The target is a class I SAM-dependent methyltransferase from Gammaproteobacteria, and the sequence shown may be one domain of it. Enzymes of this class transfer a methyl group from S-adenosylmethionine to a substrate.

Target sequence: MTTPHQAVARIIDTTQPQTLLVCGVLAEEAGRHWQLHNKHSHLTTLTETSLKDAFPLPEIQDLALVTDVLEHLPRAQGEILLGQLRNYGTHQIAVVVKPDHGWSFTDFIALGFRRQAELESDGEPSTLYTYNIDTYNHKRAWNNPDNWANPEMWGKAWW

The binder is a minibinder of 82 residues.

Starting design: HKIIKLPKGYEVIIELEEIDEDKIYRGILRIKDKEKFEEALKDLQSDNYILELNGKIFKVLKAIPIYRPGDDYMIGLAIKEE

Modelled complex:
Amino acid sequence: MTTPHQAVARIIDTTQPQTLLVCGVLAEEAGRHWQLHNKHSHLTTLTETSLKDAFPLPEIQDLALVTDVLEHLPRAQGEILLGQLRNYGTHQIAVVVKPDHGWSFTDFIALGFRRQAELESDGEPSTLYTYNIDTYNHKRAWNNPDNWANPEMWGKAWW
Amino acid sequence: HKIIKLPKGYEVIIELEEIDEDKIYRGILRIKDKEKFEEALKDLQSDNYILELNGKIFKVLKAIPIYRPGDDYMIGLAIKEE
Repeated sequence: MTTPHQAVARIIDTTQPQTLLVCGVLAEEAGRHWQLHNKHSHLTTLTETSLKDAFPLPEIQDLALVTDVLEHLPRAQGEILLGQLRNYGTHQIAVVVKPDHGWSFTDFIALGFRRQAELESDGEPSTLYTYNIDTYNHKRAWNNPDNWANPEMWGKAWW
Repeated sequence: HKIIKLPKGYEVIIELEEIDEDKIYRGILRIKDKEKFEEALKDLQSDNYILELNGKIFKVLKAIPIYRPGDDYMIGLAIKEE
């Protein structure tokens, strides 16, 4: 069974992010390790106290890691965190969440995530969910600039 | 990929992607009008709200608002075929 640490490390290694956002203990640890070995990368750290003022983000993130935080946030704040990460152009979001803390599979499906793996560390289960901007928002015949309320944003913010 | 009309005349874009469990599908609803968006969200979040799509019945499991800067109002959906 893959551990949360192994899953997060694999995602970072696969993504090779130049911009990385981390929120939560495991995410912060992984982000510091990545930046130590990739000094040109830009690391953004969100804490529970900084979430309120975090958006708009200072730059588009290649990867956002969210671990150990959704279990503690008020539900509405978790929805805003994940939704705003999407809204500000994050290419991939990876969430590690433990069961029985108010976040279910259908919540992540509604937010455009996919369940990627079941994880375990020391008998404690968790689930990895990922969102990828390239696979979430598919083009459709009706989905064209003539049908948007803000057609100038076509191809810039619509994902 | 379908454009589907909800009750009360909303137009919705639902990309039906069956997730490997229990016929659960992902969808996106787009609404330009704020008042209609708020009404739709309230309806979709009500207990046992039902959608009829192409002769099939779906139960709405989750509806989560996704506020987009400068875009249409969006609601993310998880629905289940009955």

Each effect described here comes from a structure prediction model's scoring of the interface; neither the structures nor the outcomes have been tested by experiment.

In the starting model, the binder laid strands 1, 2 and 4, with part of strand 5 and nearby loops, against the target. One part of the interface was rich in charge. Glu15 and Glu17 on strand 1 formed salt bridges with the target's Arg140 and Arg114, and Glu21 in a loop paired with the target's Arg115. The other part was more greasy. Binder residues Leu61, Ile64 and Ala78 lay against a target surface that included Thr106, Ile109, Ala110 and Leu111, while Lys62 reached the target's Asp107. Between them, strand 2 placed Arg26 and Ile28 beside the target's Tyr136. This design was the first parent.

Trial 1: R68I

The substitution R68I replaced a long, positively charged side chain in a binder loop with a shorter, greasy one. The variant ranked about level with the parent, which was kept. Arg68 had made only slight contact with the target's Asn87, and Ile68 did no more, although the predicted pose shifted. With so little contact to lose, the small effect was plausible: the arginine's charge was probably doing little here.

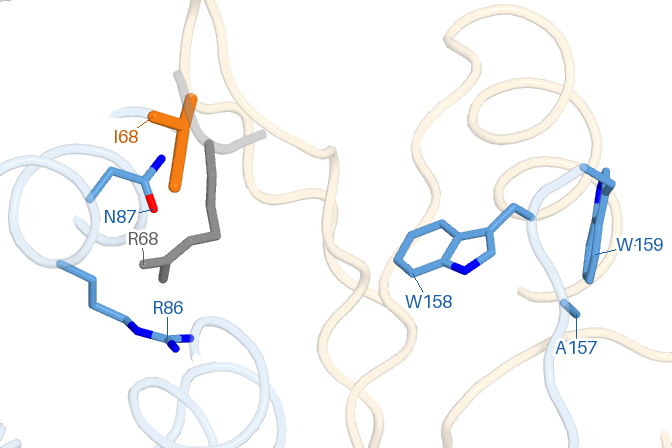
Close-up of R68I, with the old side chain in gray, the new one in orange and target residues, including Arg86, Asn87 and Trp158, in blue. Each close-up shows one of several predicted models, with close polar atoms joined by dashes; the discussion ignores those that don't recur across predictions.

Trial 2: K62Y

On strand 4, K62Y exchanged a flexible, positively charged side chain for a bulky aromatic one. It ranked far worse, and the starting design remained the parent. Lys62 had formed a salt bridge with the target's Asp107 and lain against Thr106, Asp107 and Ala110, despite having the like charge of Arg75 nearby. The model could not place the tyrosine variant with confidence, so no new contacts could be read. A likely reason is the loss of the positive charge facing Asp107, since tyrosine is normally neutral.

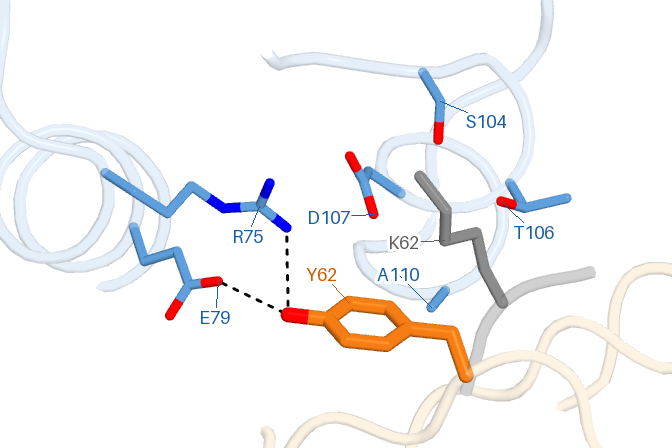
Close-up of K62Y, with target residues including Arg75, Thr106, Asp107 and Ala110.

Trial 3: I28V

The substitution I28V trimmed one carbon from a greasy side chain on strand 2. The variant ranked better than the parent and took its place. Ile28 had rested against the target's Tyr136, whereas Val28 made only slight contact with that ring after the pose shifted. The listed contacts therefore do not explain the gain. Valine kept the greasy character of the position with a little less bulk, but whether that or the new pose mattered more cannot be told.

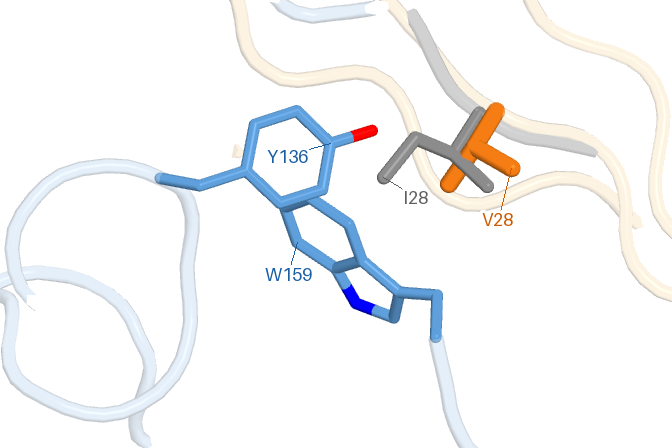
Close-up of I28V, with the old binder laid onto the new pose and the target's Tyr136 and Trp159 drawn.

Trial 4: A78Q

Starting from the Val28 parent, A78Q put a longer, polar side chain in place of a very small one on strand 5. The result ranked far worse, leaving the parent unchanged. Ala78 had sat against the target's Thr106, Ile109 and Ala110. No confident placement was predicted for the glutamine variant, so its own contacts are unknown. The probable problem was size: alanine fits where there is little room, and glutamine needs considerably more.

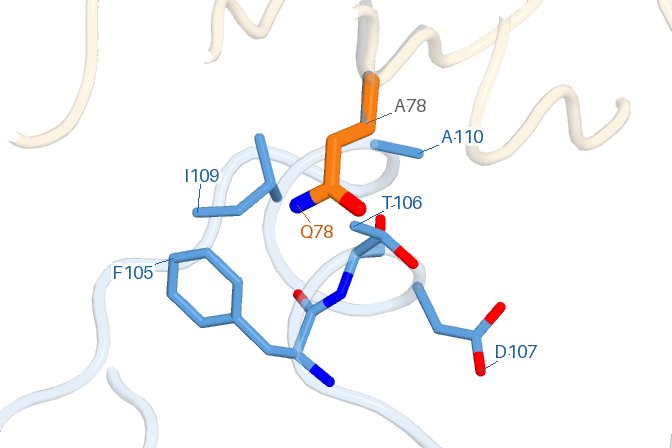
Close-up of A78Q, with the variant laid onto the earlier design's pose and target residues including Thr106, Ile109 and Ala110.

Trial 5: I66Q and R68S

Two substitutions were made together: I66Q at strand 4 and R68S in the loop just beyond it. The pair ranked worse than the parent, which was retained. Ile66 had touched the target's Gly83, Arg86, Asn87 and Leu111 only lightly. Gln66 gained hydrogen bonds to Arg86, Tyr136 and the backbone of Ala110, while Ser68, like Arg68, barely met Asn87.

The pose also moved. Ile19 lost its contact with the target's Ile109, Ala78 lost Ala110, and Lys62 lost a hydrogen bond to Ser104. These losses may have outweighed the new polar contacts, but the trial does not show which substitution was responsible.

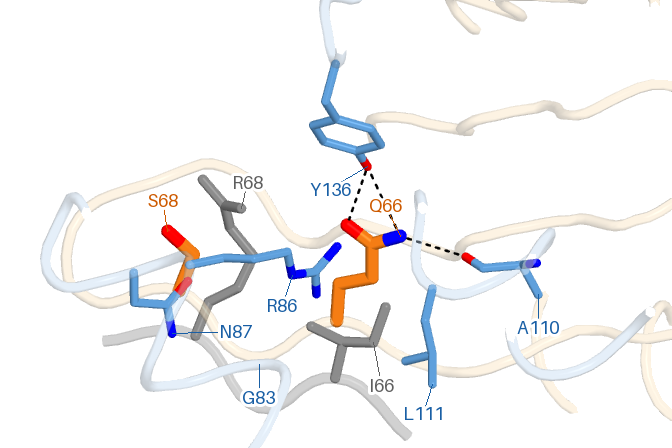
Close-up of I66Q and R68S, with target residues including Arg86, Asn87, Ala110 and Tyr136.

Trial 6: I19V and R26H

This trial paired I19V, a small trim in a loop, with R26H on strand 2. Together they ranked better than the parent, and the double variant became the new one. Arg26 had lain against the target's Ile109, Gly112 and Tyr136 and bonded to the backbone of Phe113, but it also sat close to the like charge of Arg114. His26 kept the contacts with Gly112 and Tyr136, and its side chain gained hydrogen bonds to Tyr136 and to the backbone of Ile109 and Ala110.

Val19 kept Ile109, lost Phe105 and met Arg114. Easing the charge repulsion at position 26 may have helped, since histidine is often neutral, but the two substitutions were not separated.

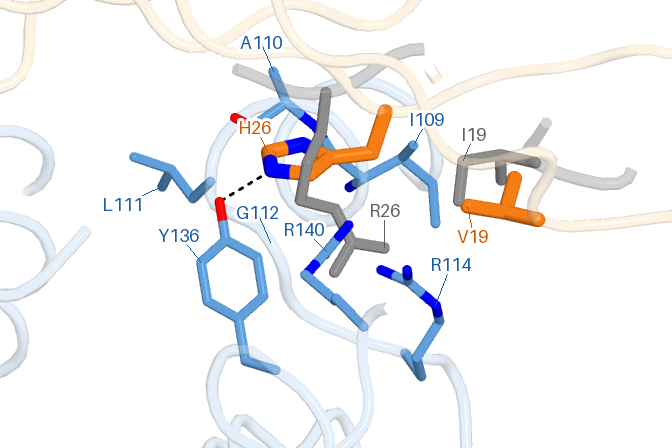
Close-up of R26H and I19V, with target residues including Ile109, Ala110, Arg114 and Tyr136.

Trial 7: E17R and M74N

E17R reversed a charge on strand 1, and M74N made a greasy position on strand 5 polar. The double variant and the parent ranked about the same, so the parent stayed. That is surprising from the contacts alone. Glu17 had formed salt bridges with the target's Arg114 and Arg140, while Arg17 faced Arg114 with a like charge. Met74 had lain against Trp159, and Asn74 held no lasting contact. The pose shifted, but the contacts listed do not show what made up for these losses.

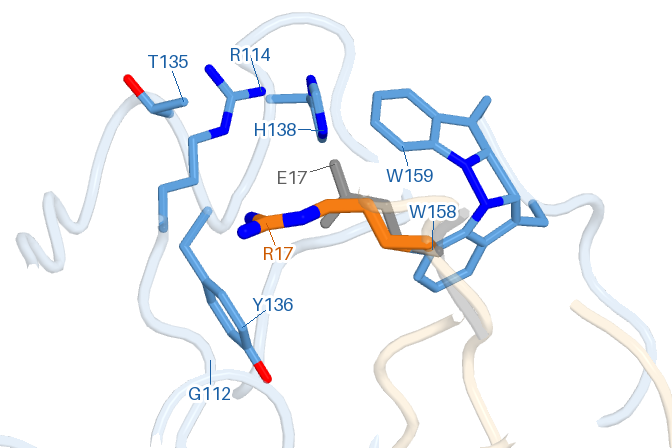
Close-up of E17R, with target residues including Arg114, Tyr136, His138 and Trp159.

Trial 8: I66V

Position 66 on strand 4 was changed again, this time alone and to another greasy residue: I66V. There was no clear change in rank, and the parent was kept. Ile66 had rested against the target's Leu111; Val66 made only light contact with Gly83, Asn87 and Leu111. Valine is slightly smaller but equally nonpolar, which may be why the exchange was tolerated.

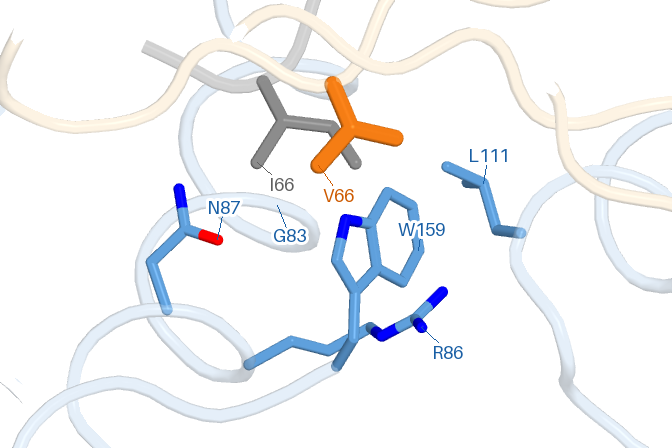
Close-up of I66V, with target residues including Gly83, Asn87, Leu111 and Trp159.

Trial 9: L61F and G76L

L61F enlarged a greasy side chain on strand 4, and G76L added one to a bare glycine on strand 5. The combination ranked far worse, and the parent stood. Leu61 had lain against the target's Thr106, while Gly76 had only brushed Ala110. The model gave no trustworthy placement for the variant. Both substitutions added bulk, so crowding is a reasonable suspicion, but this trial cannot say which one caused the failure.

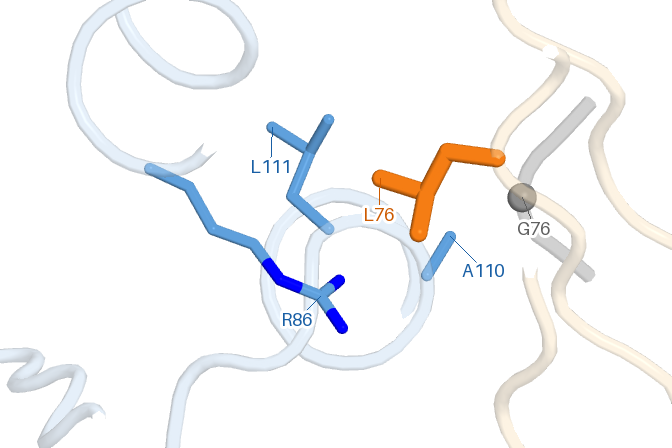
Close-up of G76L, with the target's Arg86, Ala110 and Leu111 drawn.

Trial 10: I13H and A78M

I13H placed a polar ring on strand 1, and A78M placed a long, greasy side chain on strand 5. This pair also ranked far worse than the parent, which was unchanged. Ile13 had no lasting contact with the target in the parent, whereas Ala78 lay against Thr106, Ile109 and Ala110. The variant's pose was too uncertain to read. Added bulk at position 78 is the likelier cause, because A78Q had failed alone, but the part played by I13H remains unknown.

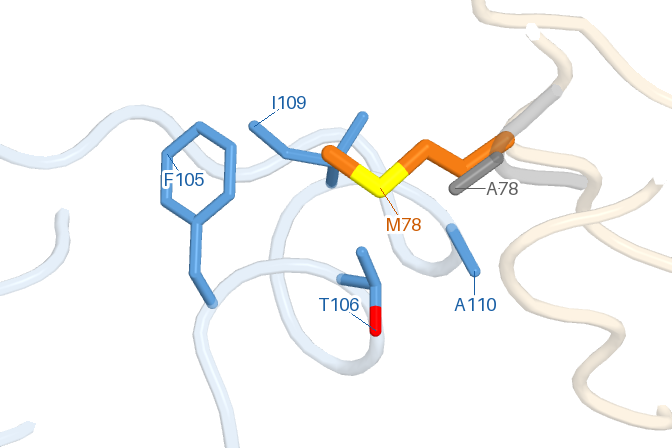
Close-up of A78M, with the variant laid onto the earlier design's pose and the target's Phe105, Thr106, Ile109 and Ala110 drawn.

Trial 11: G76I

G76I changed the strand 5 glycine by itself, giving it a branched, greasy side chain. The variant ranked far worse, and the parent was retained. Gly76 had made only slight contact with the target's Ala110, and again no reliable pose emerged. Glycine has no side chain beyond a hydrogen, so the added bulk probably had no room, either against the target or within the binder.

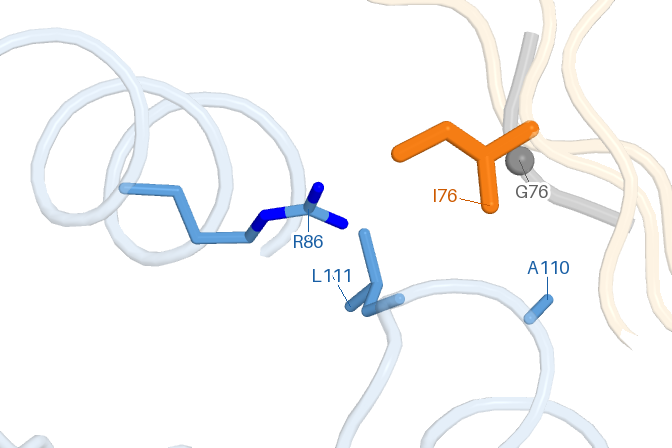
Close-up of G76I, with the variant laid onto the earlier design's pose and the target's Arg86, Ala110 and Leu111 drawn.

Trial 12: D20E

In the loop between strands 1 and 2, D20E lengthened an acidic side chain without changing its charge. It ranked on a par with the parent, which stayed in place. Asp20 had barely met the target's Phe105, and Glu20 held no steady contact. Elsewhere, Glu15 exchanged its contact with Trp142 for a salt bridge with Arg140, and the backbone of Tyr67 lost a hydrogen bond to Gln84. Little was at stake at position 20 itself, which fits the result.

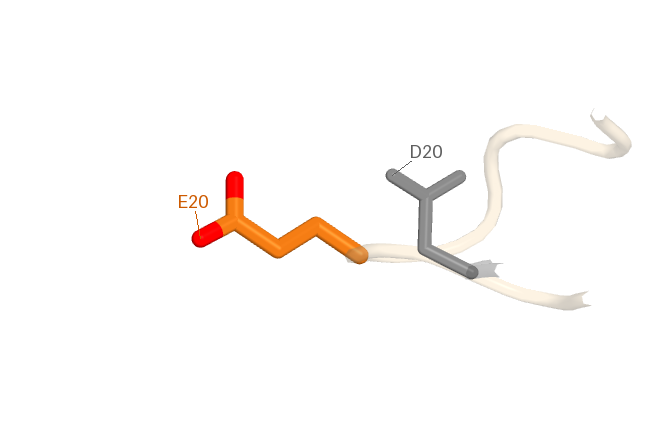
Close-up of D20E, with the old binder laid onto the new pose and no target residue close enough to be drawn.

Trial 13: I3N and K32R

I3N swapped a greasy residue for a polar one near the start of the binder, and K32R exchanged one positive side chain for another. The two together left the ranking about where it was, and the parent was kept. Ile3 had lain against the target's Ala149, a contact Asn3 did not keep. Arg32, however, took up contact with Ala149, where Lys32 had only grazed Asn150. One contact may have offset the other.

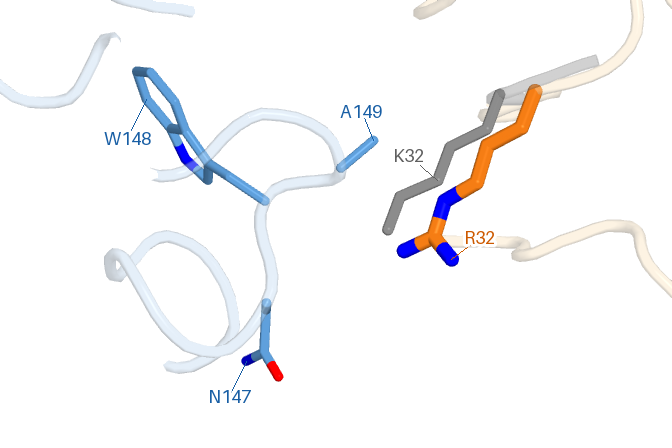
Close-up of K32R, with the old binder laid onto the new pose and the target's Asn147, Trp148 and Ala149 drawn.

Trial 14: M74N

M74N, seen earlier beside E17R, was now tried alone. It ranked much as the parent did, so nothing was carried forward. Met74 had rested against the target's Trp159, and Asn74 lost that contact as the pose shifted. The greasy contact seems to have contributed little to the predicted ranking.

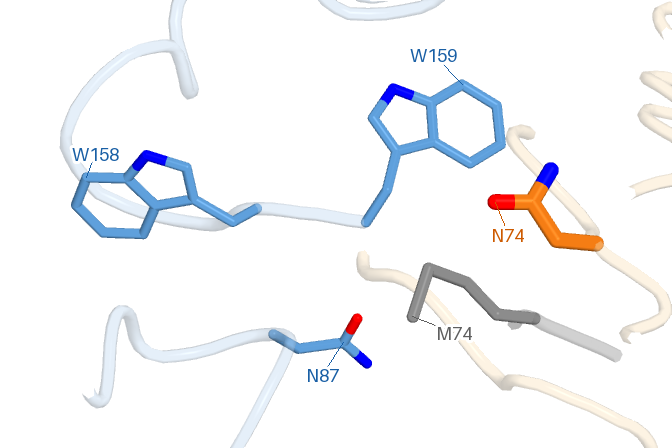
Close-up of M74N, with the target's Asn87, Trp158 and Trp159 drawn.

Trial 15: K62Y

K62Y was repeated, now on the parent carrying Val19, His26 and Val28. Once more it ranked far worse, and the parent held. Lys62 still paired with the target's Asp107 and lay against Thr106 and Ala110, and once more the tyrosine variant had no dependable pose. The changed surroundings had not made tyrosine acceptable, which fits a need for positive charge beside Asp107.

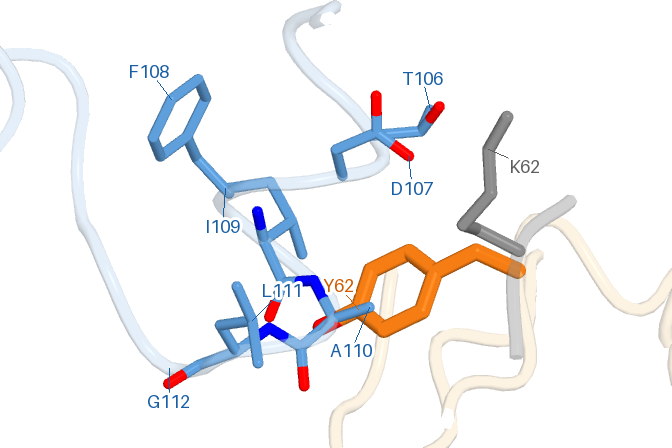
Close-up of K62Y, with the variant laid onto the earlier design's pose and target residues including Thr106, Asp107 and Ala110.

Trial 16: V28I and I66V

V28I restored the original isoleucine on strand 2, together with I66V on strand 4. The pair ranked about equal to the parent, which was not replaced. Val28 had lain against the target's Trp159; Ile28 touched both Trp142 and Trp159. Val66 met Gly83 and Trp159 instead of Leu111. All these side chains are greasy and similar in size, so a small effect is unsurprising.

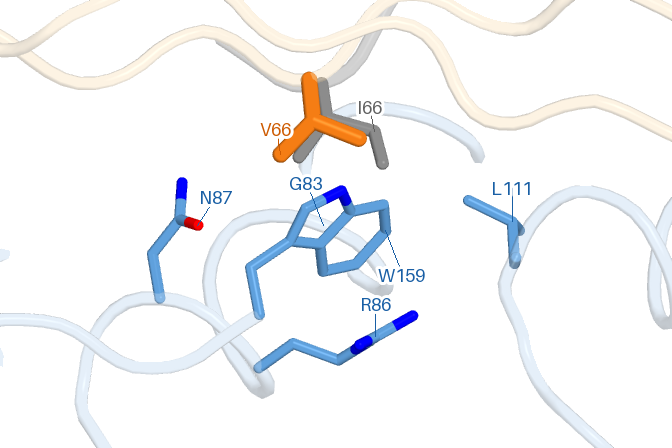
Close-up of I66V, with target residues including Gly83, Asn87, Leu111 and Trp159.

The overall best was the parent set in trial 6, which carried I19V, R26H and I28V. It ranked better than the starting design, and its predicted interface was confident.

Final design: HKIIKLPKGYEVIIELEEVDEDKIYHGVLRIKDKEKFEEALKDLQSDNYILELNGKIFKVLKAIPIYRPGDDYMIGLAIKEE

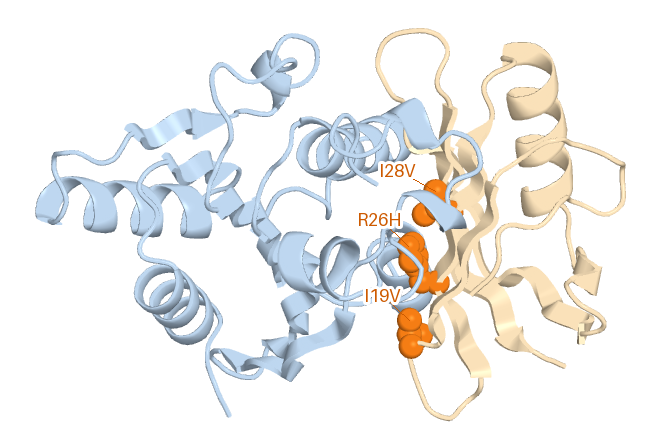
The whole final complex, with the target in pale blue, the binder in pale orange and the side chains that differ from the start as orange spheres.

What this target asks of a binder

The predictions favor a positive side chain at position 62, facing the target's Asp107; tyrosine there failed on two different parents. They also favor very little bulk on strand 5. Gly76 did not tolerate isoleucine, and Ala78 did not tolerate glutamine. The failures of G76L and A78M agree, though each came with a second substitution.

On strand 2, histidine at 26 suits the surface around the target's Tyr136 and the backbone of Ile109 and Ala110, but its gain came jointly with Val19. A greasy residue suits position 28. Valine improved the starting design, yet isoleucine, returned later alongside I66V, cost nothing clear. Position 66 accepts isoleucine or valine; glutamine is doubtful, having been tried only with R68S.

Other contacts look less demanding. Glu17 forms salt bridges with the target's Arg114 and Arg140, yet reversing its charge together with M74N made little difference. Positions 20 and 74 each tolerated a substitution alone, and 68 did so in the starting design. Leu61 and Ile64 lie against the target's helices, but Leu61 was changed only alongside Gly76 and Ile64 never was, so keeping them is a cautious choice. Above all, the predictions warn against adding bulk at 76 or 78 and against giving up the positive charge at 62.